The starting design is a 119-residue nanobody against a Pseudomonas histidine kinase (possibly just one domain of it), and the model cannot place it on the target with any confidence.

Target sequence: MTSQRQDLSQQWLALLNDERALLLHAGQHHKKLVDEANALHRAQIINQAELGDLLEQADGALAYAVEALLDEGYGE

Starting nanobody: QVQLVESGGGLVQAGGSLRLSCAASGYTSSIFNMGWYRQAPGKERELVAGIIISTGSTYYADSVKGRFTISRDNAKNTVYLQMNSLKPEDTAVYYCAAVDYSTPFGGYWGQGTQVTVSS

This is the structural model for those sequences.
């Protein structure tokens, strides 16, 4: 049986890696990643340093999505 | 509707500096990213720098890291690109771009401002 921490952390990572959702609604998906990471911290599932790491990953995902969306005329 | 107005382009000698500005107006409350792109003659448009509005996180193309800095002024809905140590290969039209929560593809683009770096 997976511990609650391990299960919830894997669910968050799955959300991070959901490229389709990210590219369809980048701002809304980024907000969801941030809100869920903060919820893990408020529930004491992750500590402050771990929260910082998750938020950095969420920001990287958004930056990737924005570049992809703005560059969709790539090779014009 | 969001309008983007760039300013600050011009002619500068290699090694010099320029500061570009991009002022956003209209319904700007849902903008979550602003950034700078450039296009040199005969080349594809490429990323220069971007900023995530909600966190202030910045990111850069490798070719400009350490020389260019993006920043913003939330009170004025304006982003800046400080360009230092300019090289002739930085010569391009620089475009401001913005993406809001409701725009799944593309976004808003400015008209561009010419930057020319002479040797």
């Amino acid at each position: 049986m997976t511990s609650q921490r391990q299960d919830l952390s894997q669910q968050w990572l799955a959300l991070l890696n959901d490229e389709r959702a990210l590219l369809l609604h980048a701002g809304q998906h980024h907000k969801k990643l941030v809100d869920e990471a903060n919820a893990l911290h408020r529930a004491q599932i992750i500590n402050q340093a771990e929260l910082g790491d998750l938020l950095e990953q969420a920001d990287g995902a958004l930056a990737y999505a924005v570049e992809a969306l703005l560059d969709e005329g790539y090779g014009e | 509707q969001v309008q983007l107005v760039e300013s600050g382009g011009g002619l500068v000698q290699a090694g010099g500096s320029l500061r570009l500005s991009c002022a956003a107006s209209g319904y700007t409350s849902s903008i979550f990213n602003m950034g700078w792109y450039r296009q040199a003659p005969g080349k594809e448009r490429e990323l220069v720098a971007g900023i995530i509005i909600s966190t202030g996180s910045t990111y850069y193309a490798d070719s400009v890291k350490g020389r260019f800095t993006i920043s913003r002024d939330n009170a004025k809905n304006t982003v800046y690109l400080q360009m230092n140590s300019l090289k002739p290969e930085d010569t391009a039209v620089y475009y401001c771009a913005a993406v809001d929560y409701s725009t799944p593809f593309g976004g808003y683009w400015g008209q561009g401002t010419q930057v020319t770096v002479s040797s």

Every structure and binding effect here is computed, with nothing measured. Numbering runs sequentially along each chain rather than following an antibody scheme. Each step makes replacements in the current lead, the best design so far, and is compared with it.

## Step 1: Y101F

The sequence containing Y101F is predicted to bind more loosely. The replacement removes a hydroxyl from CDR3 and keeps the ring. Neither version has a reliable pose, so contacts cannot explain the drop. Y101 stays.

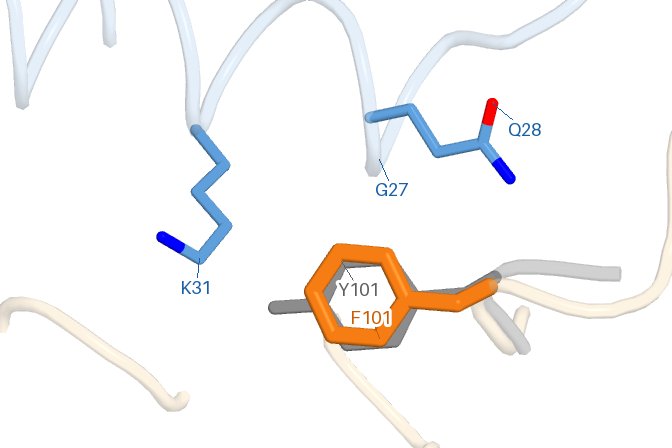
Y101F beside target G27, Q28 and K31, with the old side chain gray, the new one orange and target residues blue. Here and below, any dashes link polar atoms that lie close in one sampled model; only those that persist from model to model count as bonds in the text.

## Step 2: N33Y/F105P

If N33Y/F105P is tested, it should come out ahead of the current lead. A pose now emerges, with Y33 in CDR1 against target V66 and P105 in CDR3 against target L69. Both are hydrophobic helix residues, plausible partners for an aromatic ring and a proline, though the credit cannot be divided. Both replacements carry forward.

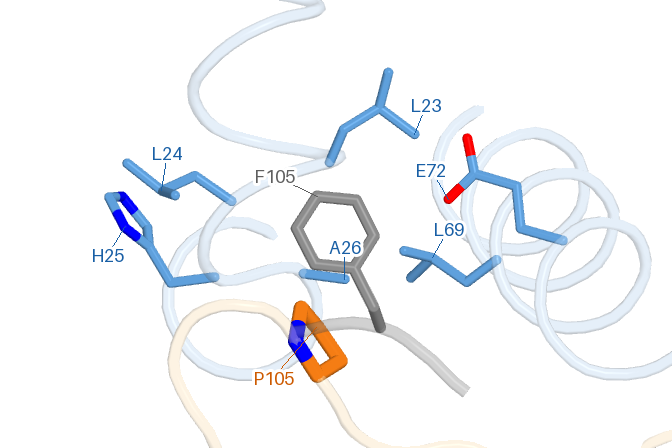
F105P with target L23 to A26, L69 and E72.

## Step 3: S54L

The calculations indicate that S54L strongly favors complex formation. The CDR2 serine makes no consistent contact, whereas leucine nestles against target H30, K31 and V34. Neighboring binder T55 also gains a hydrogen bond to target D59. Leucine probably supplies the reach and nonpolar surface to cover the valine and the carbon-rich parts of the histidine and lysine. L54 joins the lead.

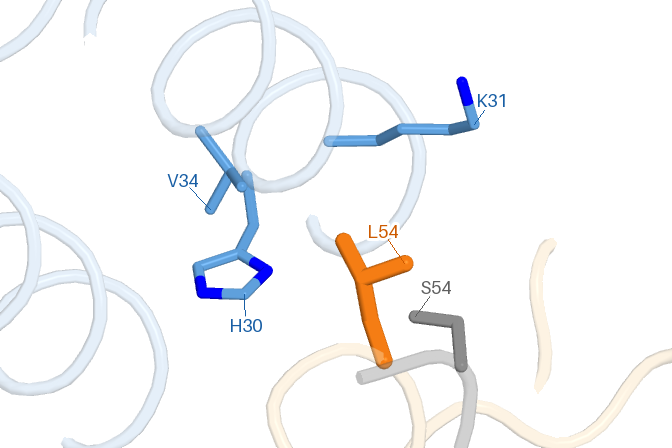
S54L with target H30, K31 and V34.

## Step 4: S102A

In the presence of S102A, predicted binding is greatly diminished. This CDR3 serine only grazes target L24 and H25, and alanine makes no lasting contact. Framework R45 also loses target Y74. These modest changes hardly explain so large a drop, although the hydroxyl may help shape the loop. S102 stays.

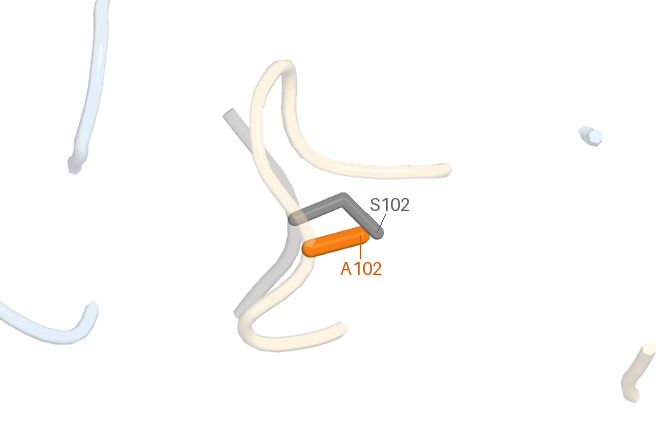
S102A, with no target residue close enough to draw.

## Step 5: Y101S/T103Y

All told, the Y101S/T103Y variant is expected to bind much more weakly. In CDR3, Y101 lies against target G27 and Q28, with a backbone hydrogen bond to Q28; serine merely brushes them. Y103 keeps the threonine's partners, target L24 and H25. Binder S57 and Y59 gain contact with target D59, but binder F32 and R45 lose target V66 and Y74, respectively.

Losing the ring that covers a glycine is a plausible cause, though the pair does not isolate it. Neither replacement is kept.

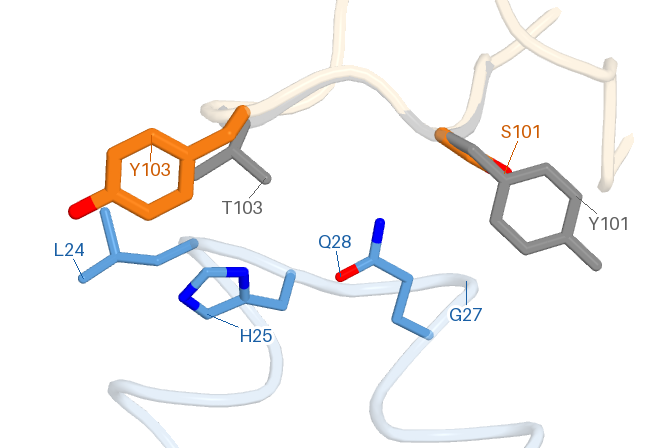
Y101S/T103Y with target L24, H25, G27 and Q28.

## Step 6: G106Y

The sequence containing G106Y is predicted to bind far more loosely. Tyrosine, like the CDR3 glycine, only skims target L69. Binder Y59 gains contact with target D59, but Y101 loses its hydrogen bond to target Q28, T103 leaves target L24, and F32 leaves target V66. The ring seems to disturb the loop while adding little contact of its own. G106 stays.

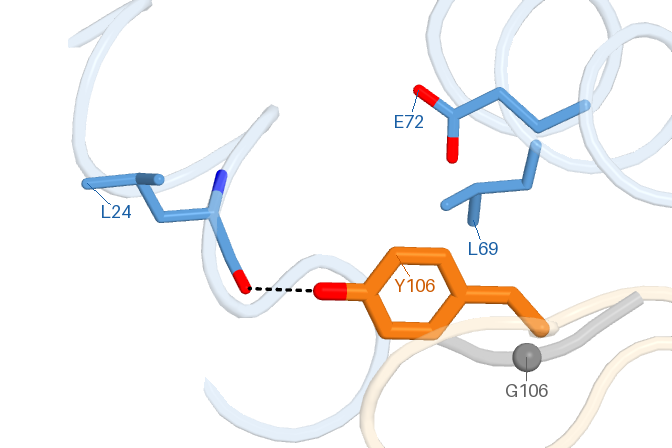
G106Y with target L24, L69 and E72.

## Step 7: I52T/A97L/T103L

If I52T/A97L/T103L is tested, it should fall far behind the current lead. In the lead, CDR2's I52 rests on target D59 and L62, while CDR3's A97 meets target L70 and T103 meets target L24 and H25. The variant has no dependable pose. Lost nonpolar surface at 52 or crowding at 97 could be responsible, but the effects cannot be separated. All three are dropped.

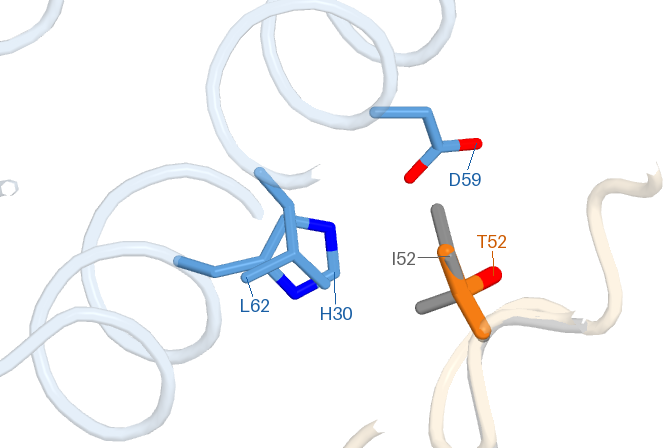
I52T with target H30, D59 and L62.

## Step 8: P104K

The calculations indicate that P104K favors complex formation. The CDR3 proline lightly touches target L24, and the lysine lightly touches target L69. The larger changes are around it: binder T103 moves from target L24 and H25 to L69, and G106 forms a backbone-to-backbone hydrogen bond with L69. Binder S57 gains target D59, while F32 loses target V66.

Lysine makes no salt bridge, so the benefit probably comes from freeing the loop of proline's constraint. K104 carries forward.

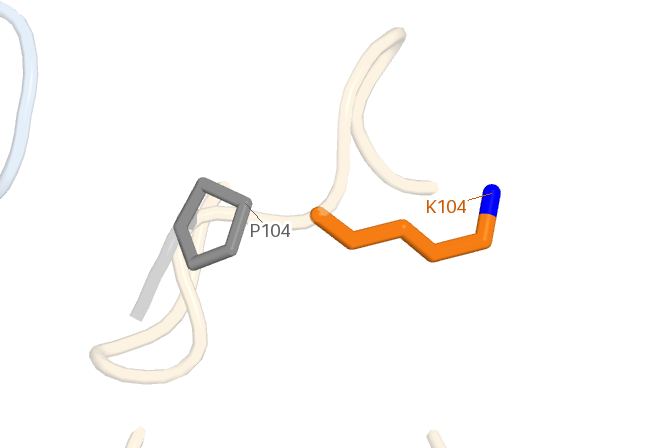
P104K, with the old binder laid onto the new pose and no target residue close enough to draw.

## Step 9: I52L/G107V

In the presence of I52L/G107V, predicted binding is sharply diminished. In the lead, I52 contacts target D59 and L62, and CDR3's G107 sits at the edge of target L69 and L70. The variant cannot be placed reliably. Leucine branches differently from isoleucine, and valine restricts the backbone far more than glycine, so either could spoil the fit. The lead is unchanged.

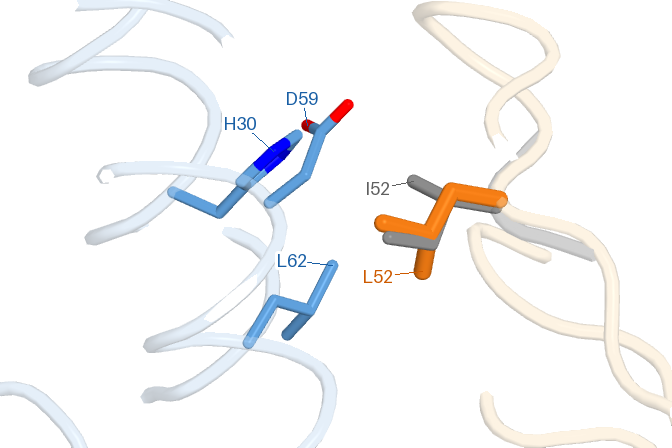
I52L with target H30, D59 and L62.

## Step 10: S57G/Y59I/T103N

All told, the S57G/Y59I/T103N variant is expected to bind more strongly. In CDR2, G57 gives up the serine's hydrogen bond and most of its contact with target D59, while I59 takes over the tyrosine's place against target A63. N103 keeps the threonine's contact with target L69 and adds hydrogen bonds to the backbone of target L23, L24 and A26.

An amide suits the exposed backbone at a helix end, but the gain belongs to the set as a whole. All three carry forward.

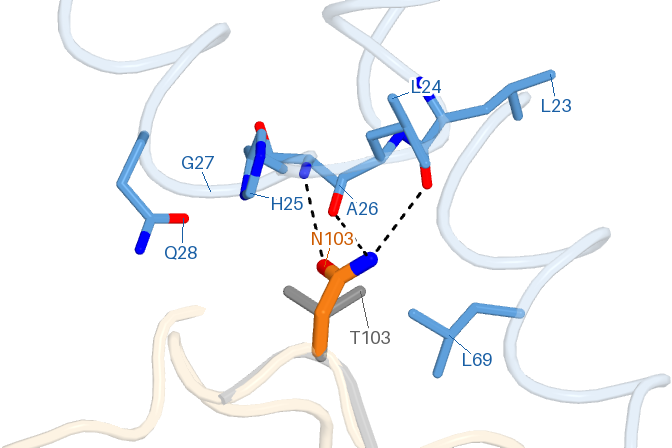
T103N with target L23 to Q28 and L69.

## Step 11: K104W/G106L

The sequence containing K104W/G106L is predicted to bind about as tightly as the current lead. Where lysine only grazes target L69, tryptophan covers target A26, A65, V66 and L69 and hydrogen-bonds to the backbone of L23 and L24. Binder P105 also gains L69.

However, L106 loses the glycine's backbone bond to target L69 and only skims L70 and D71. Binder F32 loses target A26, and framework Y37 loses target E67. Gains and losses may cancel, and the pair is not kept.

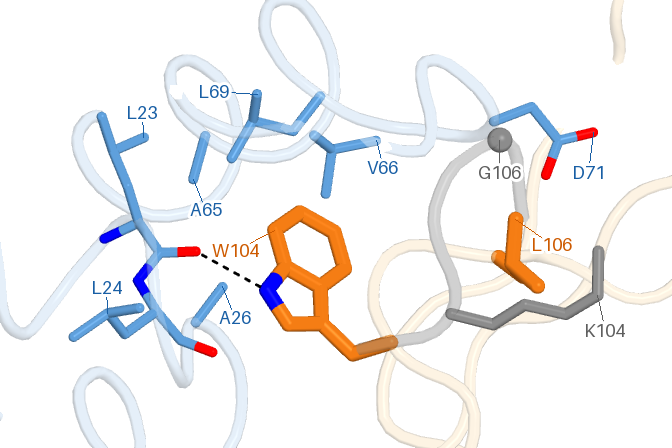
K104W/G106L with target L23, L24, A26, A65, V66, L69 and D71.

## Step 12: N103D

If N103D is tested, it should come out about level with the current lead. Aspartate cannot donate hydrogen bonds as the amide does. It gives up the target's backbone at L23, L24 and A26, along with the L69 contact, and bonds to target H25 instead. Either that compensates or the original bonds are worth little. N103 stays.

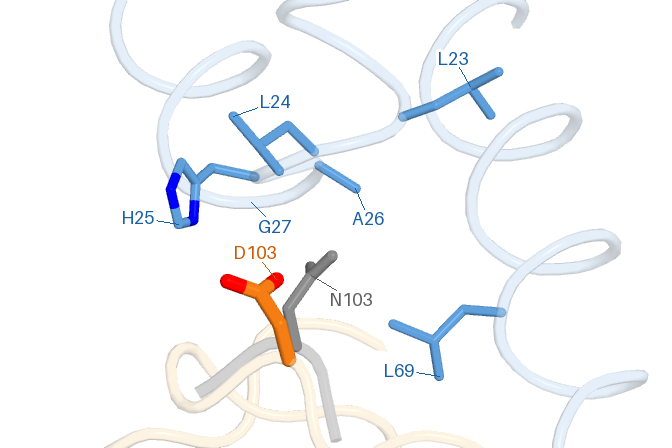
N103D with target L23 to G27 and L69.

## Step 13: N103S

The calculations indicate that N103S is roughly neutral toward complex formation. The shorter serine only brushes target L24, A26 and L69, with none of the asparagine's hydrogen bonds. Together with step 12, this suggests those bonds are dispensable, perhaps because water serves that backbone about as well. The lead keeps N103.

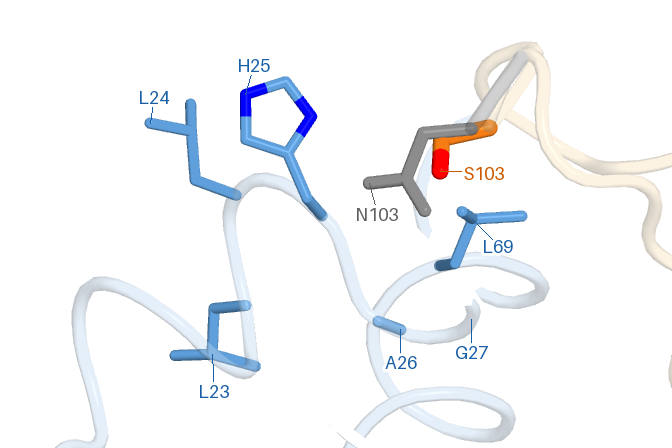
N103S with target L23 to G27 and L69.

## Step 14: Y33K/G106R

In the presence of Y33K/G106R, predicted binding is greatly diminished. The lead has Y33 against target V66 and G106 bonded to the backbone of target L69, whereas the variant has no trustworthy pose. Both replacements put long, charged side chains near a hydrophobic stretch of helix, a likely mismatch, though their shares are unknown. Neither is kept.

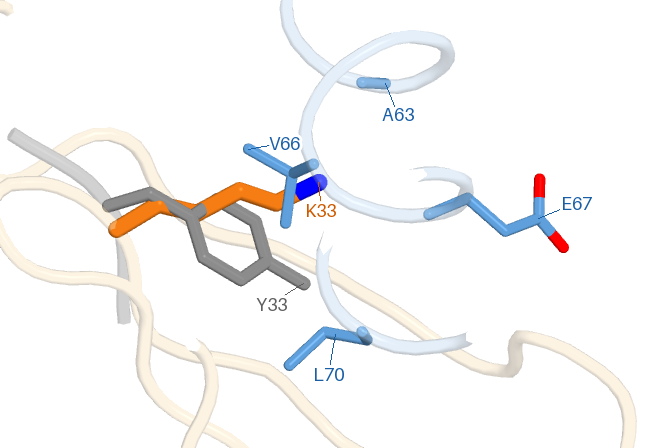
Y33K with target A63, V66, E67 and L70.

## Step 15: F32A

All told, the F32A variant is expected to bind much like the current lead. The CDR1 phenylalanine lies against target A26, G27 and L62, while alanine retains only a light touch on G27 and L62. Binder N103 picks up target H25. The ring apparently contributes less than its contacts suggest. F32 stays.

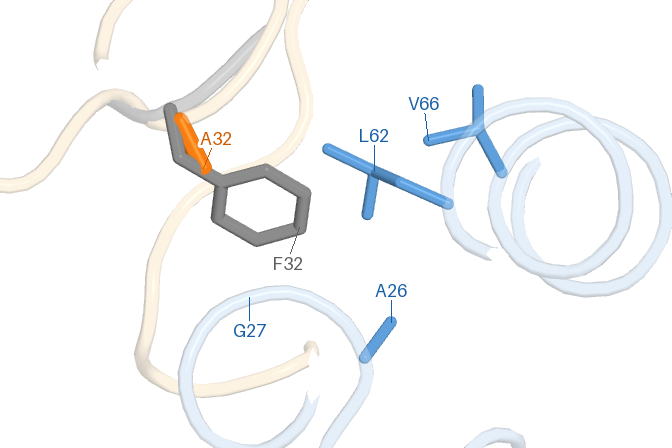
F32A with target A26, G27, L62 and V66.

## Step 16: F32M/T55S/N103R

The sequence containing F32M/T55S/N103R is predicted to bind far more loosely. M32 keeps the phenylalanine's partners. S55 still hydrogen-bonds to target D59 but lacks the threonine's packing against target V34 and D59. R103 contacts target L24 and L69 but bonds only to the backbone of L23, and binder Y101 loses target Q28.

The missing threonine methyl or the bulky new charge could matter, but neither is isolated. The set is dropped.

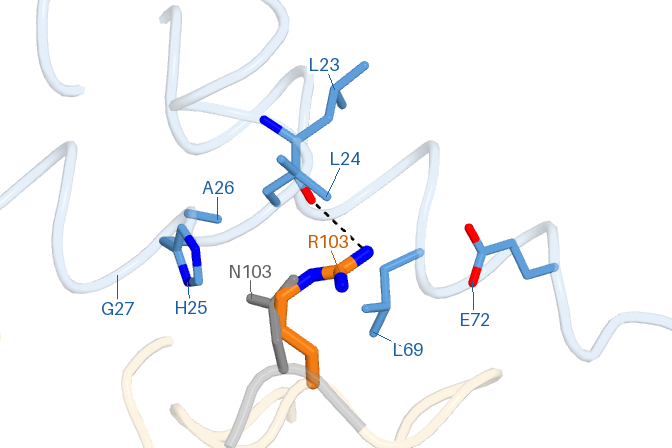
N103R with target L23 to G27, L69 and E72.

## Step 17: I59Y/V99L

If I59Y/V99L is tested, it should finish about even with the current lead. The restored Y59 keeps contact with target A63 and adds a hydrogen bond to target E67. In CDR3, L99 meets the same target V66, L69 and L70 as valine, and binder N103 gains target H25. With nonpolar coverage preserved, the extra bond brings no evident net benefit. The lead is unchanged.

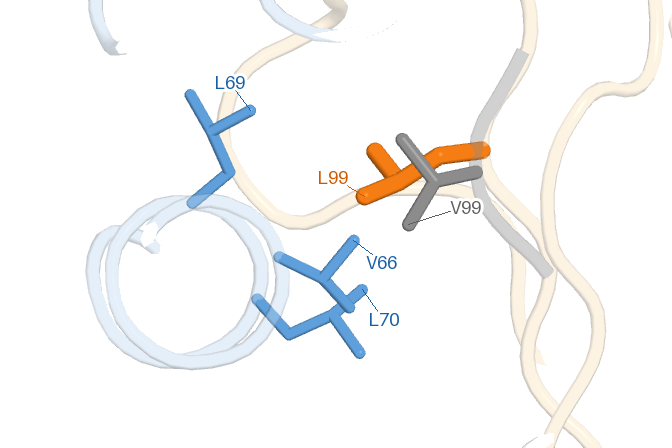
V99L with target V66, L69 and L70.

## Step 18: T55K

The calculations indicate that T55K disfavors complex formation. Lysine near an aspartate might look attractive, yet it keeps only target V34 and loses the threonine's packing and hydrogen bond with target D59. Binder L54 also loses target H30, although F32 regains target V66. A short hydroxyl-bearing side chain seems to fit here better than a long charged one. T55 stays.

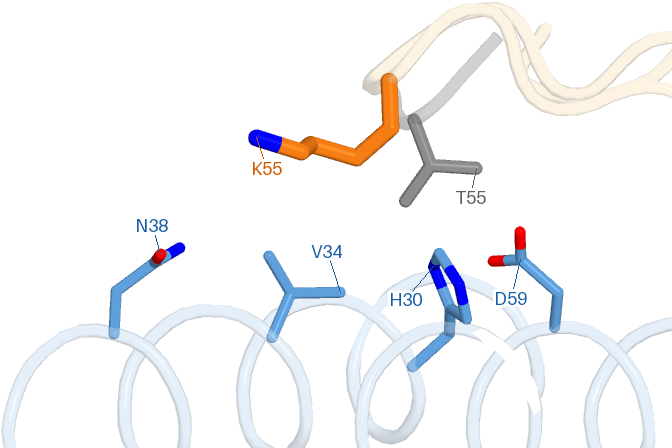
T55K with target H30, V34, N38 and D59.

## Step 19: F32Y/N103Y

In the presence of F32Y/N103Y, predicted binding is essentially unaffected. Y32 keeps target G27 and L62 but loses A26. Y103 trades the asparagine's hydrogen bonds for new ones to the backbone of target H25, G27 and Q28, and lies against H25, A26, Q28 and L69. This fits the tolerance both positions show in single replacements. The pair is not kept.

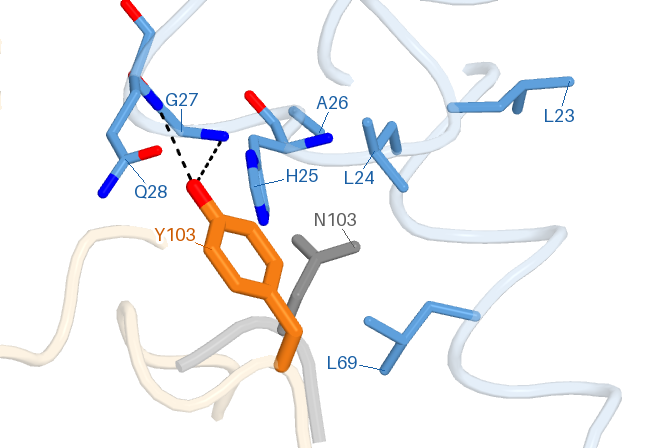
N103Y with target L23 to Q28 and L69.

## The final design

The best design is the lead from step 10, carrying N33Y/S54L/S57G/Y59I/T103N/P104K/F105P. It has a confidently modelled interface and is predicted to bind far better than the start.

Final nanobody: QVQLVESGGGLVQAGGSLRLSCAASGYTSSIFYMGWYRQAPGKERELVAGIIILTGGTIYADSVKGRFTISRDNAKNTVYLQMNSLKPEDTAVYYCAAVDYSNKPGGYWGQGTQVTVSS

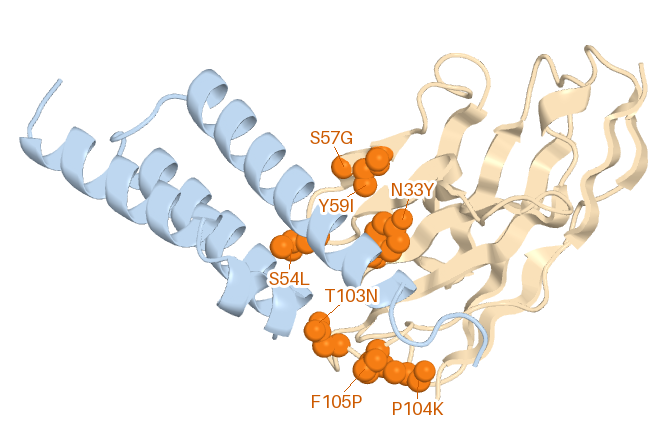
The final complex, with the target pale blue, the binder pale orange and side chains that differ from the start as orange spheres.

## What this target wants

The predictions favor nonpolar coverage of the target's helices. Binder Y33, A97 and V99, with framework Y37 and W109, cover the patch formed by target V66, L69 and L70. Y37 also hydrogen-bonds to target E67, and framework R45 rests on target Y74.

In CDR2, the clearest single gain is leucine at 54, against target H30, K31 and V34. Beside it, the predictions favor threonine at 55, for its compact shape and hydrogen bond to target D59. I52 covers target D59 and L62 and is safest left alone, though it is only ever changed alongside other residues.

In CDR3, they favor keeping Y101 over target G27 and Q28, serine at 102, and lysine rather than proline at 104. Glycine is the safest choice at 106, where its backbone bonds to target L69, although leucine is tolerated together with W104. Binder positions 32 and 103 accept several side chains, and the I59Y/V99L pair is also neutral.

The replacements to avoid on their own are S102A, G106Y and T55K. Combinations that put charge near the hydrophobic patch, or enlarge binder A97 or G107, also fare poorly. Extra hydrogen bonds do not by themselves guarantee better predicted binding.